User: The site on this target, a polymerase nucleotidyl transferase domain-containing protein from Pseudomonadota, features a tryptophan on a helix, near a strand and some arginine-bearing loops. How does a helical minibinder meet it?

Target: MHLSIAQARDALAALCRRHHIERLEVFGSAARGDDFKPQSDADLLVSFEPGYRVGLDEWDAARRDFEALLGRRVDLVQAGAVRNPFVLRQIERERELLYAA

Starting binder: SKEEIRKELRKKLEEFMKYLEKEVEEYHKKTGKPFKDIKPVVNFLENMFNVKMLEVVEKIIEKDPSLREEVDELLLEIDKEFDKHIRYLIKKYQ

Computed backbone of the complex, before any changes:
């Protein structure tokens, strides 16, 4: 896990509680720590609390808060939303936990 | 059955792609802005569609695990078709 993500763990947890996220994970180059440059997107896997209805406004607010915190663009992916089975297997090998409620 | 699953998932994909094109068209008409400015909205809509579709898939696999390989092949076909649709929308609404 890239140091800039690991150092933000406590602040990320606070955002997760604010945005009704019960689980947050990092995957991709930020998780592997390879070729994660200042302009690289951070790939985040999110699970919202059971019963919380996430609409576009809620999704976008969470994405913007993560981007502001991390100082980079964030690709937000909901757990259970990865349809490509090869991409899913790659994510399973590299995903690292950031927050769990 | 295998044929029923294929028909159901393809119907859901076709309905979603039509819905997505309508949303992108309306955004473009209202704002004059290209597809790249609506990309976060498209990302959200895709995530919501995938969650619903994959819930159906998992229930099917739970009832008949022997279908996993065929369902995986269908999901790859859906992935390719969706990517092609997105490239079409980008080109159309530049």
């Amino acid at each position: 896990m890239h140091l800039s993500i690991a150092q933000a763990r406590d602040a990320l947890a606070a955002l997760c509680r604010r945005h009704h996220i019960e689980r947050l994970e990092v995957f991709g180059s930020a998780a592997r720590g390879d070729d994660f440059k200042p302009q690289s997107d951070a790939d985040l896997l999110v699970s919202f609390e059971p019963g919380y209805r996430v609409g576009l406004d809620e999704w976008d607010a969470a994405r913007r808060d993560f981007e502001a915190l991390l100082g980079r663009r964030v690709d937000l992916v909901q757990a259970g939303a990865v349809r490509n089975p090869f991409v899913l297997r790659q994510i399973e090998r590299e995903r690292e936990l950031l927050y769990a409620a | 059955s295998k044929e029923e699953i294929r028909k159901e998932l393809r119907k859901k994909l076709e309905e979603f792609m039509k819905y997505l094109e309508k949303e992108v068209e309306e955004y473009h008409k209202k704002t004059g802005k290209p597809f790249k400015d609506i990309k976060p909205v498209v990302n959200f809509l895709e995530n919501m569609f995938n969650v619903k579709m994959l819930e159906v898939v998992e229930k099917i696999i739970e009832k008949d695990p022997s279908l996993r390989e065929e369902v995986d092949e269908l999901l790859l076909e859906i992935d390719k078709e969706f990517d092609k649709h997105i490239r079409y929308l980008i080109k159309k609404y530049q």

Model: Mostly with its second helix. Binder Phe44 lies against that tryptophan, Trp59, and the target's Val54, Gly55 and Leu56, while binder Asn43, Asn47 and Asn50 hydrogen-bond to the target's backbone. All structures and binding effects here are computed, not measured. Each variant is compared with the reference, the best design up to that point.

User: Is the binder with K39R and F44W better than the starting one?

Model: Yes, it is predicted to be the better binder, and it becomes the reference. Trp44 keeps the packing on target Gly55, Leu56 and Trp59 and adds backbone hydrogen bonds to Val54 and Gly55, which phenylalanine's side chain cannot make. Binder Tyr19, Glu23 and Tyr27 also gain contacts. Arg39 sits near the like-charged target Arg73, so tryptophan seems the likelier contributor, though neither mutation is isolated.

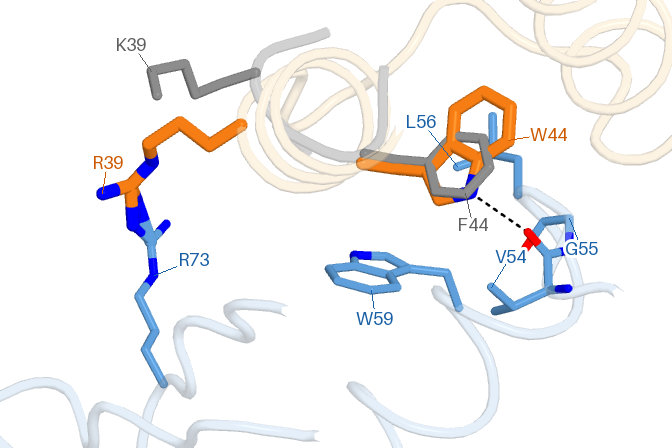
F44W and K39R beside target Val54, Gly55, Leu56, Trp59 and Arg73, with old side chains gray, new ones orange and target residues blue. Throughout, dashed lines are the polar contacts of just the one model drawn; a bond that most other predictions lack is treated as absent in the text.

User: Any binding penalty from V24M, R39Q and D79E?

Model: Yes, a predicted penalty. Met24 loses valine's faint touch on target Leu56, Gln39 only grazes target Arg73, and binder Lys30 stops packing on target Asp57. Glu79, on the third helix, preserves the salt bridge to target Arg83. These small shifts single out no cause.

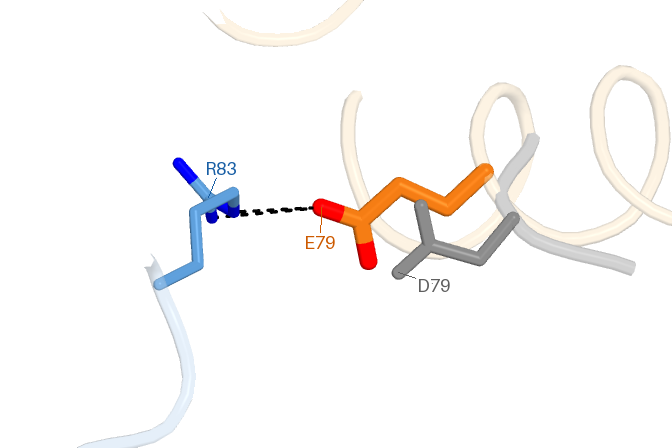
D79E beside target Arg83.

User: Would you expect E25K and K52L to destabilise the complex?

Model: No, its predicted stability stays about the same. Position 25 has no lasting contact either way. Target Arg53 trades partners, gaining binder Leu52, Met48 and Glu55 while losing Tyr19 and Glu23, and Trp44 loses its bond to target Gly55. Gains and losses may cancel.

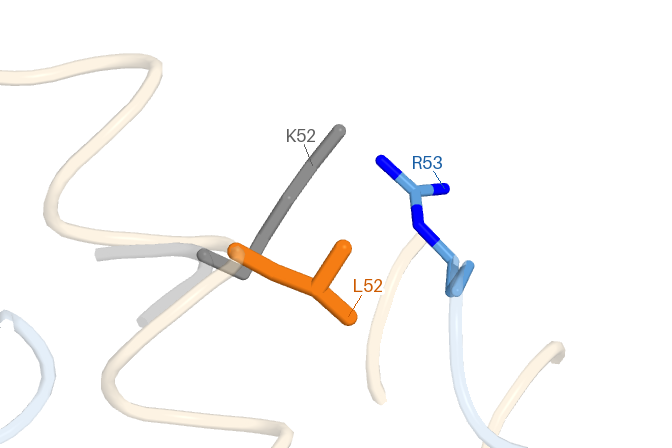
K52L beside target Arg53.

User: Would R39I and W44F strengthen the grip?

Model: No, the modelled grip is far weaker. Phe44 still packs, but the backbone bonds to target Val54 and Gly55 vanish, as does binder Tyr19's bond to target Arg53. Ile39 merely brushes target Arg73. This suggests that an aromatic ring alone is insufficient at 44, although Ile39 may share the blame.

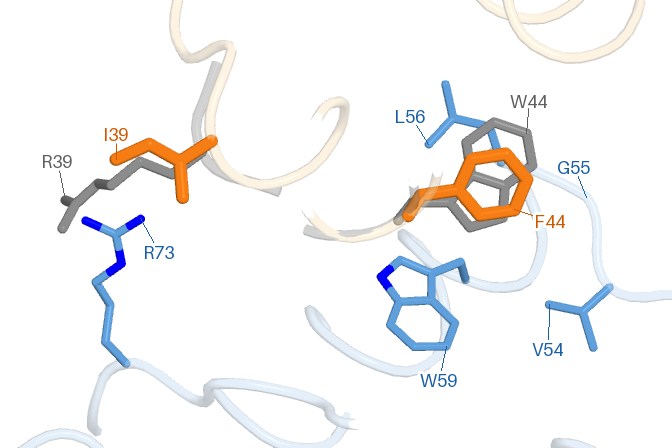
W44F and R39I with target Val54, Gly55, Leu56, Trp59 and Arg73.

User: I only have budget for improvements. Does R39K with V41I and M48T qualify?

Model: It doesn't; predicted binding is flat. Lys39 no longer sits by target Arg73, and Ile41 rests on target Leu56 as valine does. Thr48 gives up methionine's packing on target Val54 and Trp59, so that packing appears dispensable, unless the other mutations compensate.

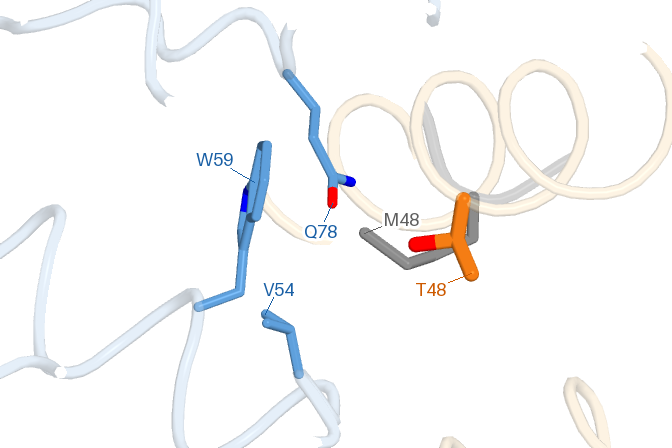
M48T with target Val54, Trp59 and Gln78.

User: With E23N and F49Y, would binding suffer?

Model: No, it is predicted to improve, and this is the new reference. On the first helix, Glu23's salt bridge with target Arg53 gives way to a hydrogen bond from Asn23 to the backbone of target Leu56. Tyr49 just reaches target Arg83, where phenylalanine has no stable contact. A neutral amide may suit this spot beside the target's acidic helix, but the pair shares the credit.

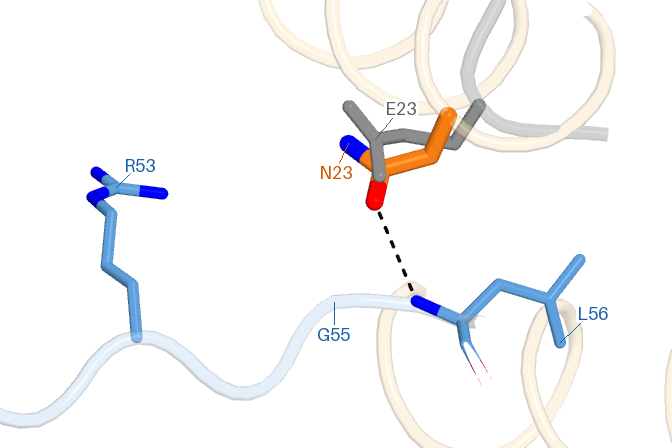
E23N with target Arg53, Gly55 and Leu56.

User: Does M48T with N50I and L54F make a better binder than the reference?

Model: No, a poorer one in the prediction. Ile50 packs on target Ala81 and Arg83 but cannot make asparagine's hydrogen bonds to them. Thr48 again loses contact, and Phe54 leans on Arg83 as leucine does. Since Thr48 is tolerated in another combination, the branched residue at 50 or the ring at 54 is more suspect.

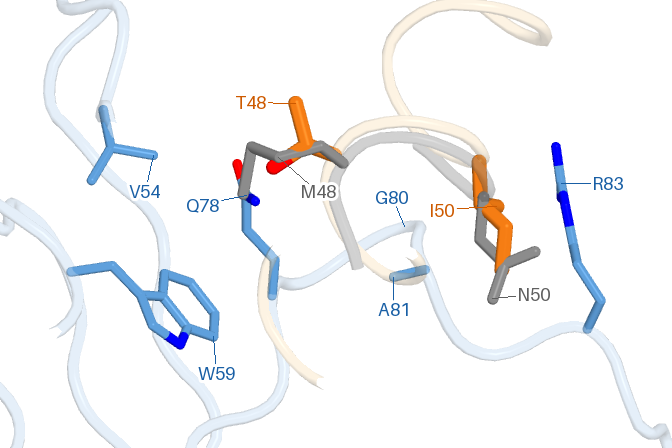
N50I and M48T with target Val54, Trp59, Gln78, Ala81 and Arg83.

User: Do K30R and L54G carry a penalty?

Model: None is predicted, and no bonus either. Arg30 keeps lysine's salt bridge to target Asp57, though not its packing. Gly54 drops leucine's contact with target Arg83, which apparently contributes little.

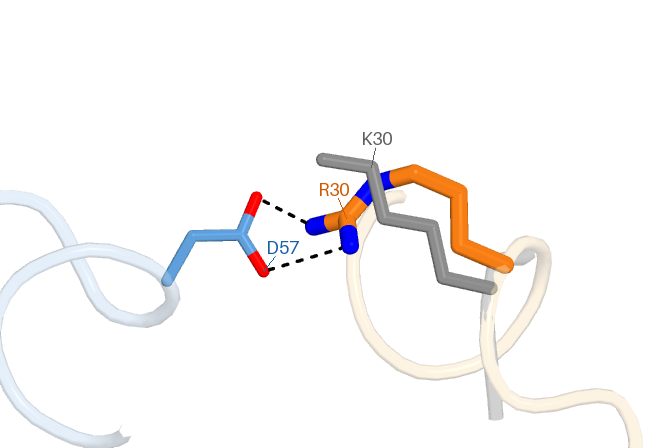
K30R beside target Asp57.

User: Would F16I, N43E and N47M destabilise the complex?

Model: Yes, it is likely to be greatly destabilised. Binder Asn43 hydrogen-bonds to target Trp59 and the Leu76 backbone; Glu43 loses both and brings a negative charge near target Asp75. Met47 packs but forfeits the bond to the target's Gln78 backbone, and binder Met48 and Val51 lose packing. A strand's exposed edge plausibly needs amides, which both donate and accept hydrogen bonds. Position 16 makes no regular contact, though it could affect the fold.

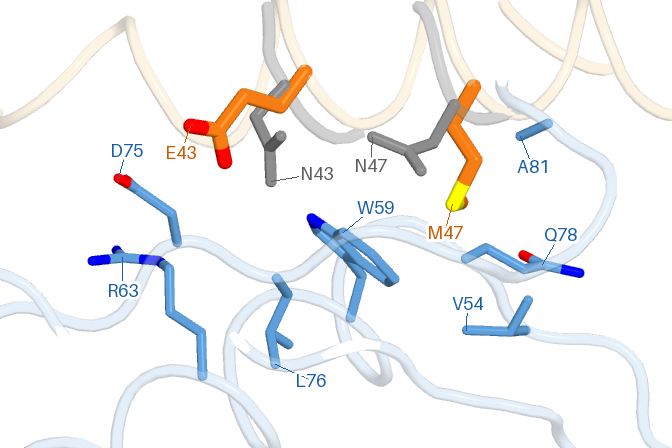
N47M and N43E with target Trp59, Asp75, Leu76, Gln78 and Ala81.

User: Would Y27L and N50S tighten the hold on the target?

Model: No, they are predicted to loosen it. Leu27 still meets target Leu56 but loses tyrosine's packing and hydrogen bond with target Asp60, and binder Lys30 stops packing on target Asp57. Ser50 keeps only its packing on target Ala81. Either mutation could be responsible.

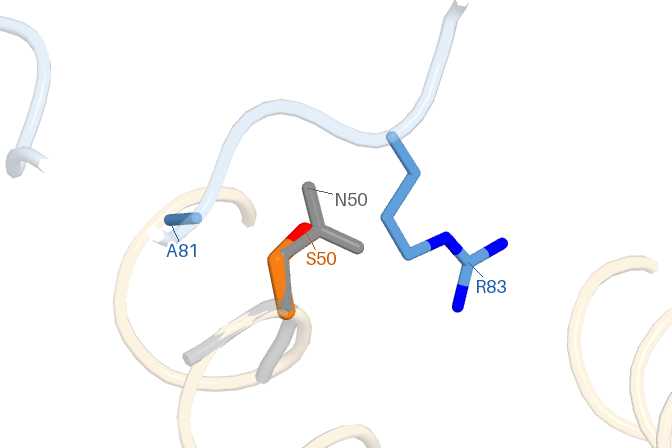
N50S with target Ala81 and Arg83.

User: Does Y27H with N50D earn a place in my budget?

Model: No, computed binding is level. His27 retains the packing on target Leu56 and Asp60 and moves its hydrogen bond from Asp60 to Asp57. Asp50 swaps asparagine's hydrogen bonds for a salt bridge with target Arg83. A polar ring at 27 may be what preserves the fit against the acidic helix.

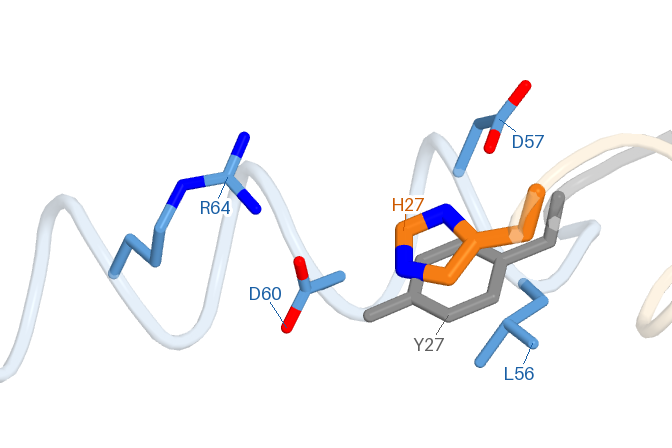
Y27H with target Leu56, Asp57, Asp60 and Arg64.

User: If V42I, M48Q and N50G were made, would binding suffer?

Model: No, predicted binding rises, making this the reference. Gln48 exchanges packing on target Val54 and Trp59 for a hydrogen bond to target Gln78. Gly50 sheds asparagine's bonds and only skims target Gly80 and Ala81, while position 42 stays out of contact. Binder Asn47 gains packing on Gln78 and a bond to the target's Leu76 backbone. Perhaps the helix settles better on the strand, though no mutation is isolated. Asn50's bonds are evidently not essential, so their loss alone cannot explain the isoleucine and serine results.

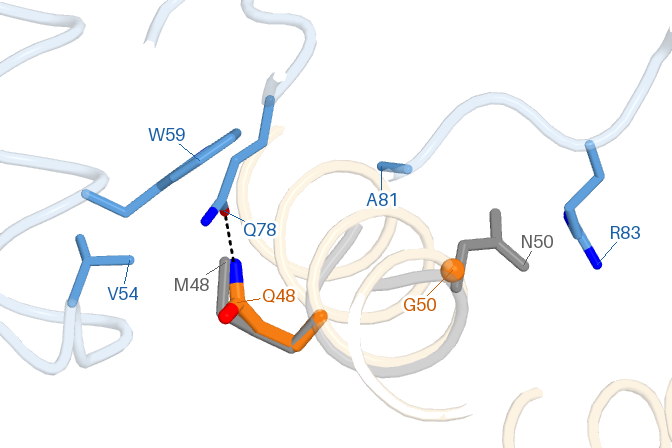
M48Q and N50G with target Val54, Trp59, Gln78, Ala81 and Arg83.

User: Is the version with Y19A and W44Y a better binder?

Model: No, it is predicted to be much poorer. Tyr44 keeps the packing and the bond to the target's Val54 backbone, but not the one to Gly55. Ala19 loses tyrosine's contact with target Arg53, and binder Asn23 lets go of target Leu56. Tyrosine may be an incomplete substitute for tryptophan, though Ala19 could also be costly.

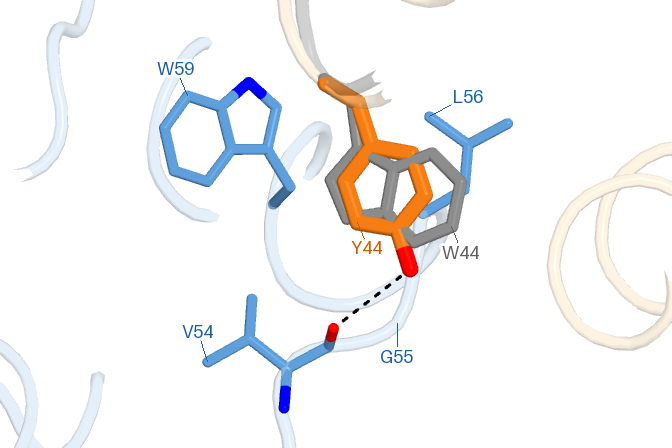
W44Y with target Val54, Gly55, Leu56 and Trp59.

User: Is there a cost to Y19L, N47P and Q48M?

Model: Yes, a large predicted one, and the binder's placement is too uncertain to describe new contacts. The mutations remove Tyr19, which rests on target Arg53, along with Asn47 and Gln48, which bond to the target's strand. Proline also tends to break helices, making Pro47 the chief suspect.

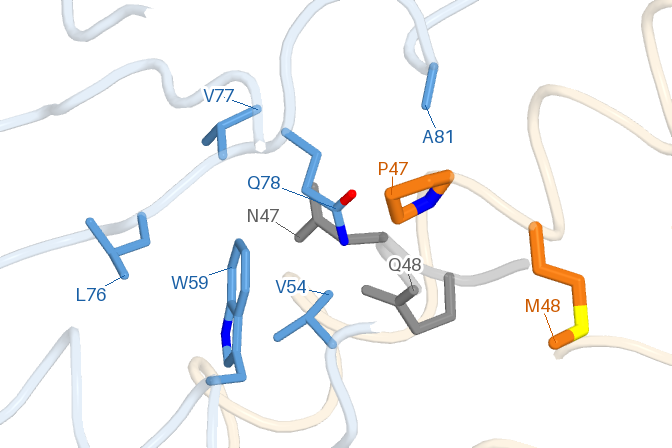
N47P and Q48M with target Val54, Trp59, Leu76, Gln78 and Ala81.

User: Should K22A, E26K and K52L destabilise the complex?

Model: No, stability likely stays where it is. Position 22 remains out of contact, and Lys26 scarcely reaches target Asp57. Leu52 and binder Glu55 again engage target Arg53, while binder Asn47 loses its bond to target Leu76. As before, extra contact with Arg53 comes with no predicted gain.

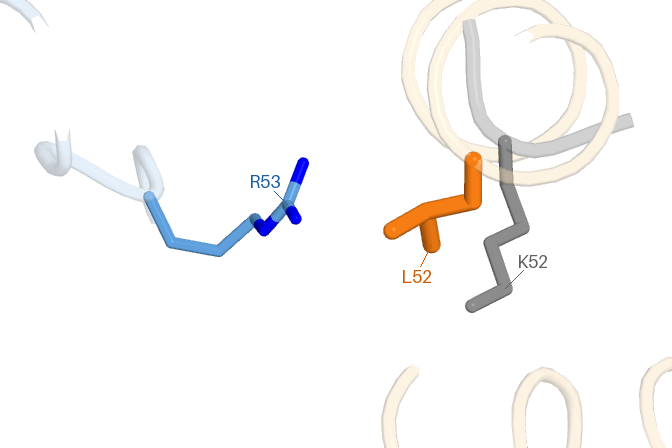
K52L next to target Arg53.

User: Would N23Y and K30N give a firmer grip?

Model: No, a far weaker one is predicted. Tyr23 hardly meets target Leu56, losing asparagine's backbone bond, and neutral Asn30 loses lysine's salt bridge to target Asp57. Binder Tyr27 also parts from target Asp60. The first helix seems to lose much of its hold.

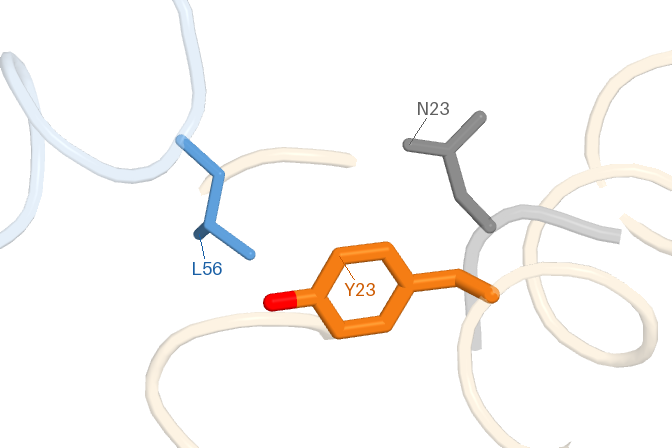
N23Y beside target Leu56, with the old binder laid onto the new pose.

User: On my budget, do E26K and K30R qualify?

Model: They don't; modelled binding is unchanged. Lys26 adds only a glancing contact with target Asp57, and Arg30 reproduces lysine's packing and salt bridge there. Either positive side chain appears to serve at 30.

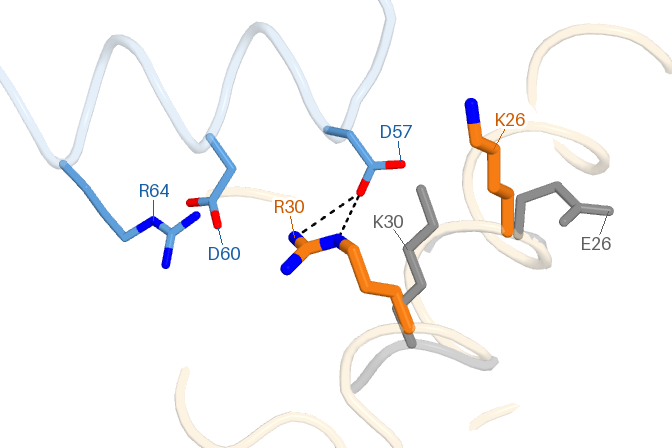
K30R and E26K with target Asp57, Asp60 and Arg64.

User: Which design comes out best overall?

Model: The one carrying E23N, K39R, V42I, F44W, M48Q, F49Y and N50G. It is predicted to bind far better than the start, with a confidently modelled interface.

Final binder: SKEEIRKELRKKLEEFMKYLEKNVEEYHKKTGKPFKDIRPVINWLENQYGVKMLEVVEKIIEKDPSLREEVDELLLEIDKEFDKHIRYLIKKYQ

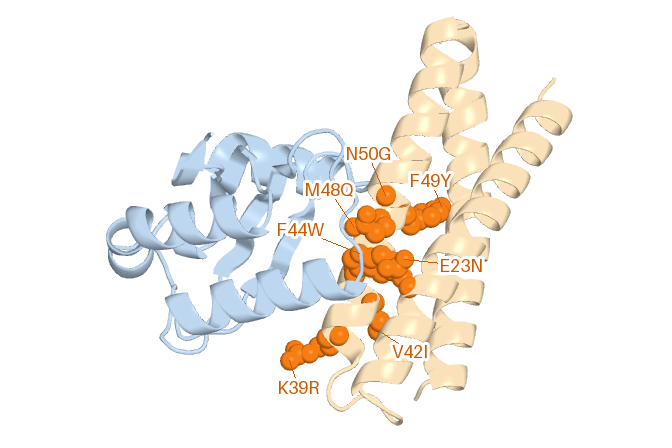
The whole final complex, with the target pale blue, the binder pale orange and side chains that differ from the start as orange spheres.

User: So what does this target want from a binder?

Model: The predictions favor side chains that combine packing with hydrogen bonds to the target's backbone, although the mutations come in groups and individual roles are inferred. Binder Trp44 is central, covering target Leu56 and Trp59 while bonding to Val54 and Gly55. Amides at binder positions 43, 47 and 48 suit the target's strand from Asp75 to Gln78, and glycine at 50 is accommodated beside Ala81.

On the binder's first helix, they favor Tyr19 against target Arg53, Asn23 for the Leu56 backbone, a polar ring at 27 near Asp60, and lysine or arginine at 30 for Asp57.

They argue against smaller rings at 44, an acid at 43, methionine or proline at 47, bulk at 23 and losing the positive charge at 30.